# Editing a minibinder against a putative quinol monooxygenase

Our target is a putative quinol monooxygenase from an unclassified Mesorhizobium.

Target sequence: MSTRVVDSQFPQASPWGAQGYALIVKLHAVAGMENALERLLMSVVEPTRAEPGCVFYQLNRDIVNPGIFHFYEVYKNRDAFLAHLATPYIRTLLIALQPYLAMDNEMVFLSPCGAMHA

Starting binder: DITLEEALAVLKAVKELAEYALKQKNPDYGKLDRALKIVRGALEAEPDLKGLFQKLVSKVEEIKALKSEKEKKKVLNEFIKIVEEVIKKVEAKI

Computed backbone of the complex, before any changes:
Amino acid sequence: MSTRVVDSQFPQASPWGAQGYALIVKLHAVAGMENALERLLMSVVEPTRAEPGCVFYQLNRDIVNPGIFHFYEVYKNRDAFLAHLATPYIRTLLIALQPYLAMDNEMVFLSPCGAMHA
Amino acid sequence: DITLEEALAVLKAVKELAEYALKQKNPDYGKLDRALKIVRGALEAEPDLKGLFQKLVSKVEEIKALKSEKEKKKVLNEFIKIVEEVIKKVEAKI
């Protein structure tokens, strides 16, 4: 369904913090496609970590429900997150992952409290 | 509308979904149909791929109309062969 990402769907940075722009993304694999989804998601980890605006980027597999994956992501600011989304590898990922998903991804956008890890 | 490189990534996923379906007792064949919709625009825009894409859609429709899983799996094998041919042709274009 959502094969393109548009700027207006992402919240503005919090006015009370200058600590970064963070999010948790929850992904649900179609039954039987868990390892294939993992391989696809892992393919963007190193390129993302190399982005100048990426502070933290970690893929995790849910221990209790191994068909569920969680990305924990922190960017220096909202513009860095948007730059991440504009990269060719993320554009490709957002399209290629669709057949592997059992439902739409869930996102929670966060302002880190207090001092940022650098 | 997606690029041929993006379509290739989805086609590889379609092949994996179909191969997994061969192993399942009661597969959800609707996943193949939904994945094909993602690549339709890119493939129909290529004269040498349009007919093959329409065969893929036709094979999924045939599978959904059949009653026997054994017969569905025979058509699914034909579907996989066509997906492989489309993958090769897309790879040659990029």

Every structure and binding outcome here is a computational prediction, and none comes from an assay.

## Step 1: D1G/Y20R

With D1G/Y20R installed, we predict a far inferior binder. In the parent, our best design so far, D1 hydrogen-bonds through backbone to target R4, and Y20, on the first helix, rests against target A31, G32 and M33. The variant cannot be placed with confidence, and we cannot tell which edit is responsible. The starting design stays.

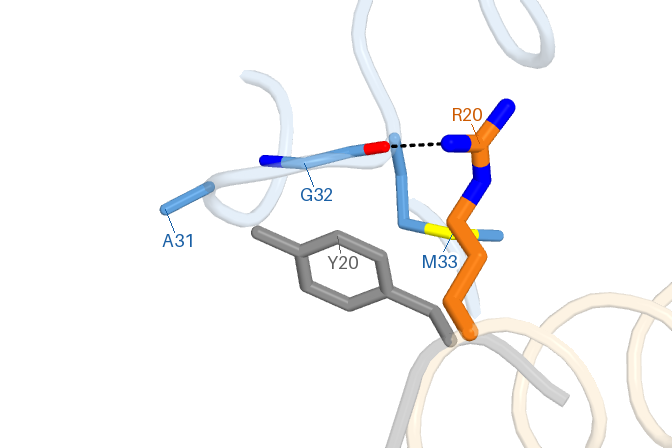
Y20R beside target A31, G32 and M33, with the old side chain gray, the new one orange and the target blue. Dashes in these pictures mark polar contacts in a single prediction; the discussion ignores those that don't recur across predictions.

## Step 2: A35F

As a variant of the parent, A35F is predicted to be a much weaker binder. A35, on the binder's second helix, sits against target P99. With phenylalanine there, no reliable pose emerges, presumably because the ring needs more room than the proline leaves. We keep alanine.

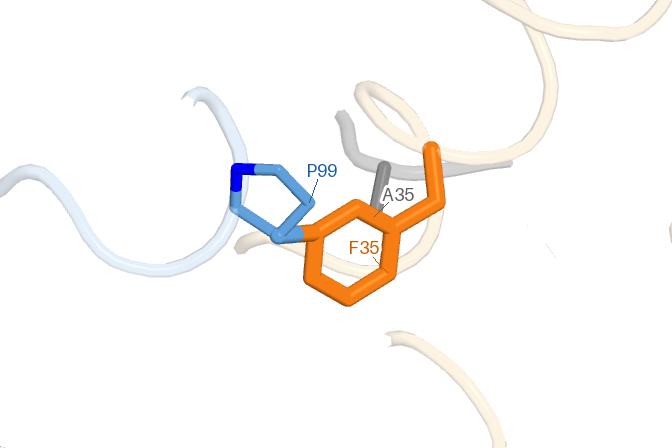
A35F beside target P99.

## Step 3: E6Q/Y20E

Think of E6Q/Y20E as a predicted upgrade to binding. Binder Q6 gives up the glutamate's salt bridge and packing with target R91 but stays against T92 and I95. Binder E20 keeps target G32 and M33 and lets go of A31. Those losses alone don't explain a gain, but the pair becomes our parent.

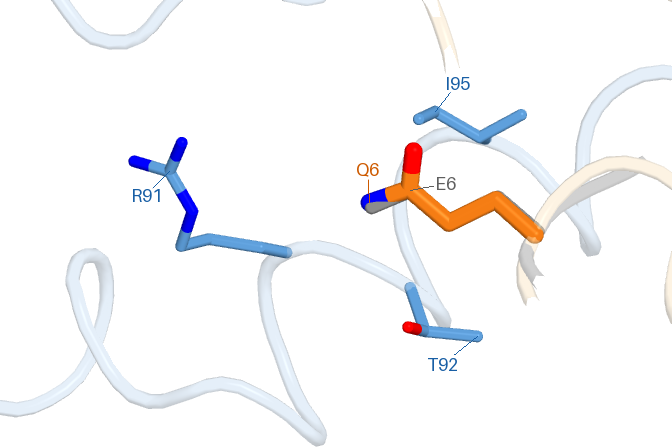
E6Q with target R91, T92 and I95.

## Step 4: K31H/V39I

After K31H/V39I, the binder is expected to show a gain in affinity over the parent. On its second helix, H31 meets target V30 just as lysine did, while position 39 has no lasting target contact either way. Isoleucine might steady the helix, but the contacts offer no explanation, and neither edit is isolated. Both go forward.

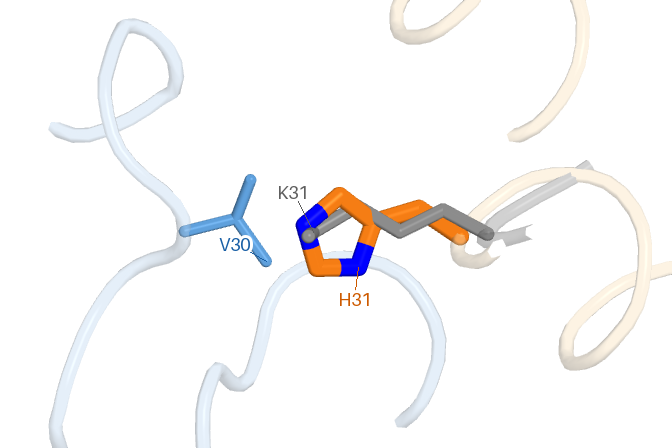
K31H beside target V30.

## Step 5: A9S/A13F

As a result of A9S/A13F, much of the predicted affinity is lost. In the parent's first helix, A9 only grazes target T92 and A96, while A13 nestles against target P99 and Y100. The variant has no dependable pose. Crowding by phenylalanine is plausible, though the polar serine may contribute. We drop both.

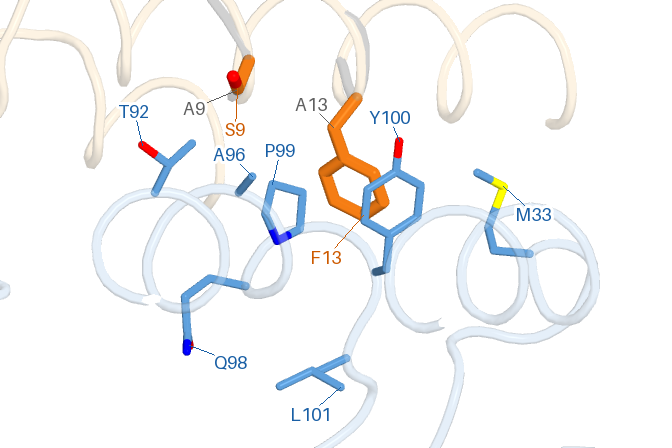
A9S/A13F laid onto the earlier design's pose, with target M33, T92, A96 and Q98 through L101.

## Step 6: E20Y

Against the parent, E20Y likely loses on binding, by prediction. The restored tyrosine touches target A31 again, and binder E16 recovers a salt bridge with target R39. But E16 stops packing against target Y100, and binder Q24 loses its hydrogen bond to the target's A31 backbone. E20 stays, and we now have evidence that it helps in its own right.

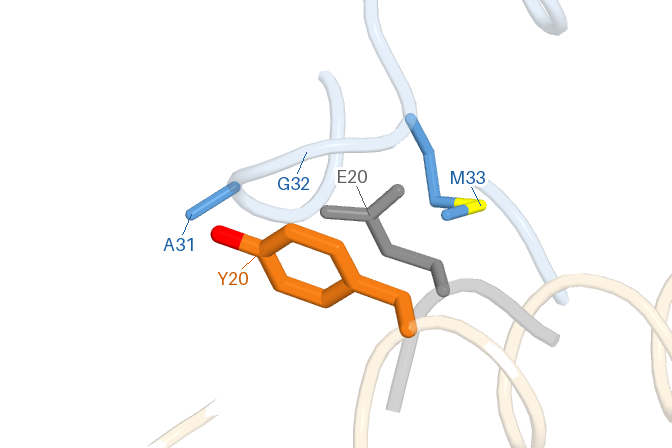
E20Y with target A31, G32 and M33.

## Step 7: E16F

With E16F installed, we predict a markedly inferior binder. E16, on the binder's first helix, lies against target Y100 and hydrogen-bonds to it. Phenylalanine cannot make that bond and settles against target M33 and A36 instead. Hydrophobic contact seems a poor substitute here, so glutamate remains.

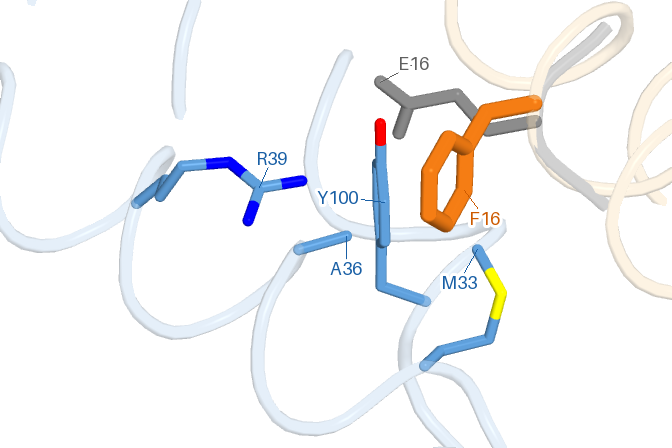
E16F among target M33, A36, R39 and Y100.

## Step 8: I2M/A13Y

As a variant of the parent, I2M/A13Y is modelled as a far weaker binder. The parent's I2, in the opening loop, leans on target I95, and its A13 on target P99 and Y100. Again a ring at position 13 comes with no trustworthy pose. That suggests tight space, although methionine could share the blame. Neither edit survives.

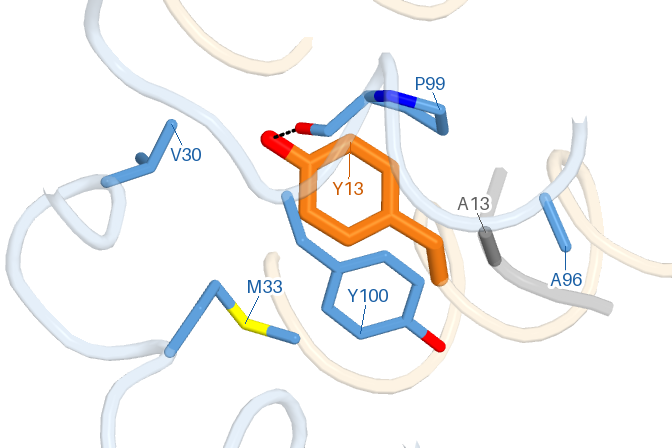
A13Y with target V30, M33, A96, P99 and Y100.

## Step 9: L17F/A35M

Think of L17F/A35M as a large predicted downgrade to binding. Binder L17 spans target M33 and P99, whereas F17 trades P99 for V30. Binder M35 still touches P99. Nearby, binder E16 exchanges packing against target Y100 for M33 and an R39 salt bridge, and binder E20 loses M33. The added bulk may disturb the fit around the proline. The parent stands.

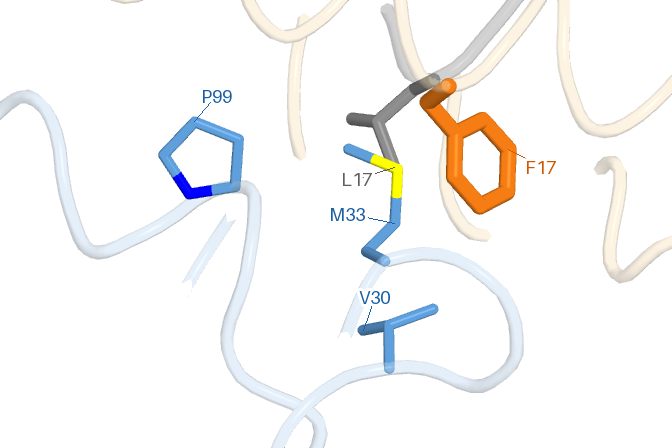
L17F with target V30, M33 and P99.

## Step 10: D1G

After D1G, the binder is expected to show rough parity in affinity with the parent. By now its D1 merely brushes target M1, and glycine makes no persistent contact. The terminus seems to matter little, which points toward Y20R as the trouble in step 1, though that parent differed. We retain D1.

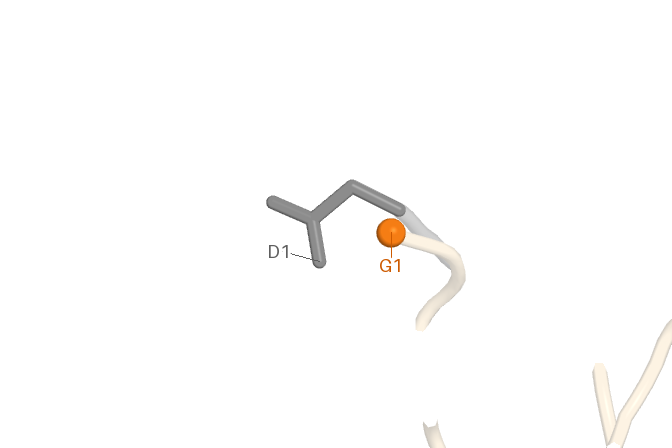
D1G, with no target residue close enough to draw.

## Step 11: H31V/A35Y

As a result of H31V/A35Y, predicted affinity falls sharply. The parent's H31 and A35 meet target V30 and P99 respectively, but the variant finds no convincing placement. Tyrosine probably crowds the proline, as phenylalanine seemed to, so we learn little about valine. Both are discarded.

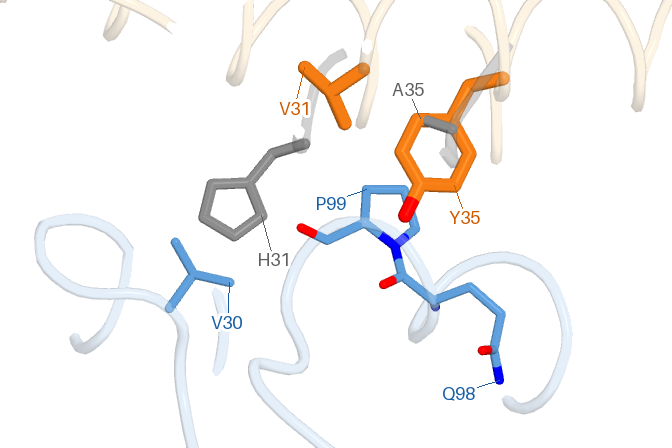
H31V/A35Y with target V30, Q98 and P99.

## Step 12: E20R

Against the parent, E20R is predicted to lose heavily on binding. Binder R20 still meets target G32 and M33, while binder E16 shifts its packing from target Y100 to M33. Notice that we have reversed a charge, with target R39 in the neighborhood. Repulsion is a reasonable inference, and we keep E20.

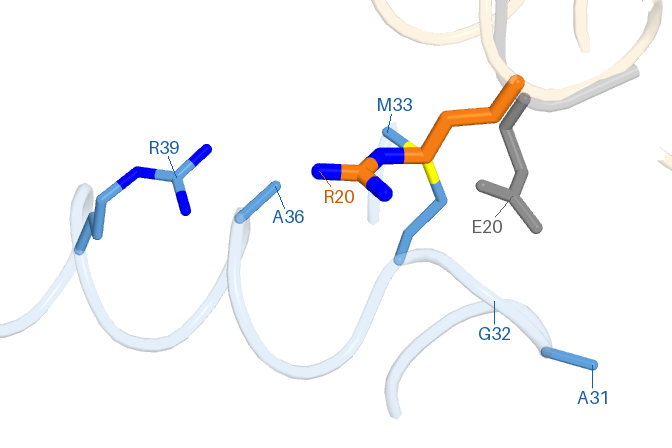
E20R with target A31, G32, M33, A36 and R39.

## Step 13: A9L

With A9L installed, we predict a superior binder. Where the binder's alanine hardly reached target T92 and A96, leucine makes solid contact with A96, probably filling spare space against that helix. The gain comes even though binder V10 loses target I95 and binder E16 no longer packs against target Y100. That E16 hydrogen bond survives, however. This is our new parent.

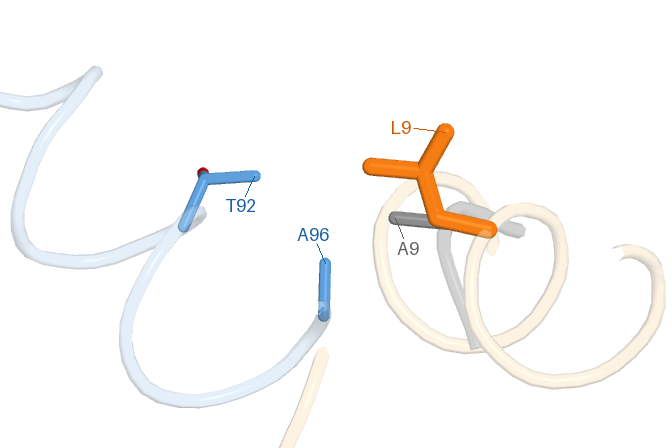
A9L with target T92 and A96.

## Step 14: Q6A/L17G

As a variant of the parent, Q6A/L17G is computed to be a much weaker binder. Binder Q6 hydrogen-bonds to target T92 and touches I95; alanine only rests against T92. Glycine at binder position 17 removes the leucine spanning target M33 and P99, and may loosen the helix. The pose shifts: binder L9 and A13 reach target L40, A13 leaves P99, and binder E16 loses its bond to target Y100. We take neither edit.

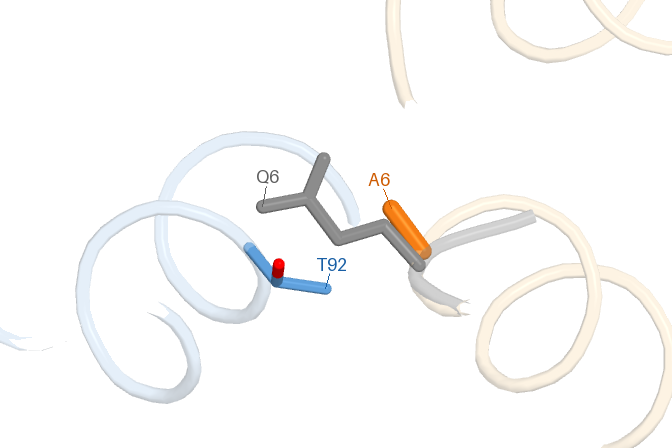
Q6A beside target T92, with the old binder laid onto the new pose.

## Step 15: A35R

Think of A35R as a major predicted downgrade to binding. Binder R35 looks busy, hydrogen-bonding to the backbone of target Q98, P99 and L101 while lying against the first two. Yet binder I38 loses P99. The new bonds apparently cannot repay the disturbed packing and the cost of confining a charged side chain. Alanine stays.

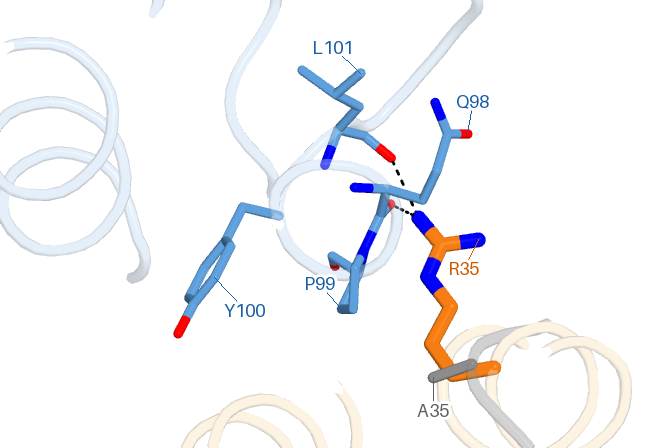
A35R with target Q98, P99, Y100 and L101.

## Step 16: E20T/Q24Y

After E20T/Q24Y, the binder is expected to show a loss in affinity relative to the parent. Its T20 keeps target G32 and M33 but lacks the negative charge. In the binder's loop, Y24 covers target A31 and G32, and its hydrogen bond goes to the backbone of G32 instead of A31. Either change could be costly, and we leave both behind.

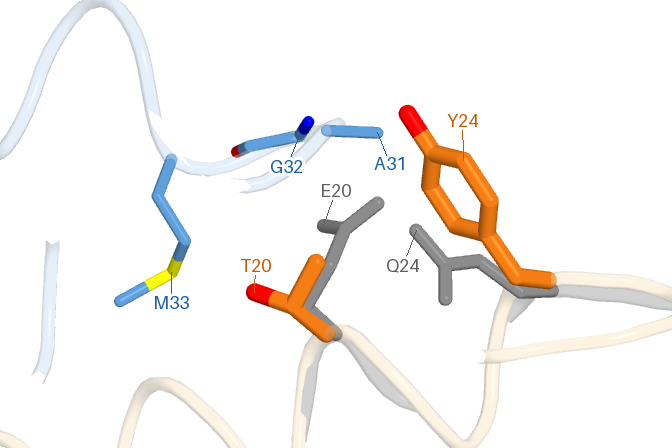
E20T/Q24Y with target A31, G32 and M33.

## Step 17: E20K/A35S

As a result of E20K/A35S, predicted affinity is lost. Binder K20 reverses the charge and only skims target G32 and M33. Binder S35 stays against target P99, but binder I38 loses that contact. Both the positive charge and the added hydroxyl are suspects. The parent is unchanged.

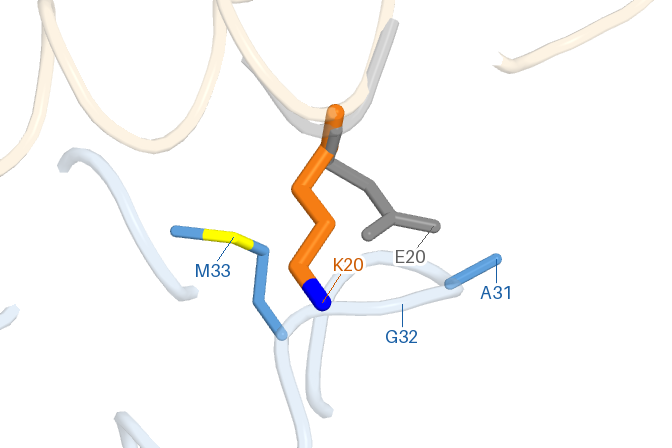
E20K with target A31, G32 and M33.

## Step 18: E16V/I38V

Against the parent, E16V/I38V likely loses on binding, by prediction. Binder V16 touches target M33 but cannot hydrogen-bond to Y100. The shorter V38, on the binder's second helix, keeps target Q98 but no longer reaches P99. Contacts gained elsewhere, including binder H31 with target A102, apparently fail to compensate. We keep the parent.

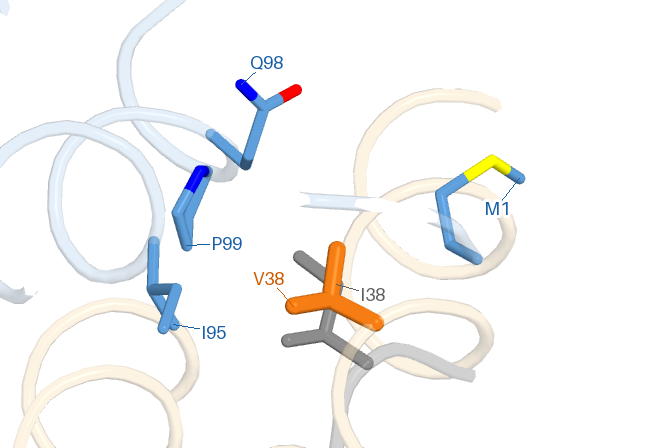
I38V with target M1, I95, Q98 and P99.

## What this target wants from a binder

The best design comes from step 13 and carries E6Q/A9L/Y20E/K31H/V39I. It is predicted to bind far better than the start, with a confidently modelled interface.

Final binder: DITLEQALLVLKAVKELAEEALKQKNPDYGHLDRALKIIRGALEAEPDLKGLFQKLVSKVEEIKALKSEKEKKKVLNEFIKIVEEVIKKVEAKI

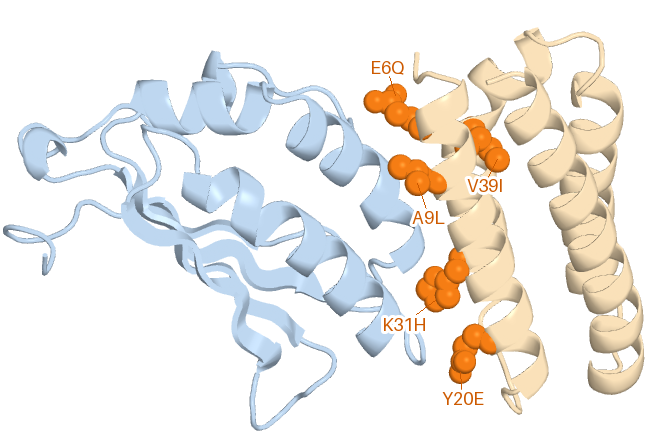
The final complex, target pale blue and binder pale orange, with side chains that differ from the start as orange spheres.

The predictions favor a close, nonpolar fit around target P99: small alanines at binder positions 13 and 35, with L17 and I38 alongside. Along the neighboring target helix, they favor leucine at binder position 9 against A96, with binder I2 and Q6 meeting I95 and Q6 hydrogen-bonding to T92.

They also favor two binder glutamates, E16 to hydrogen-bond with target Y100 and E20 beside target G32 and M33. Binder Q24 and H31 complete the contact with that loop, at target A31 and V30. The evidence is most direct for binder positions 9, 16, 20 and 35, where single edits changed the outcome.

The predictions argue against bulk at binder position 35, probably rings at 13, positive charge at 20, and trading the hydrogen bond at 16 for hydrophobic contact. And they warn us that an extra salt bridge or hydrogen bond need not help when the surrounding fit suffers.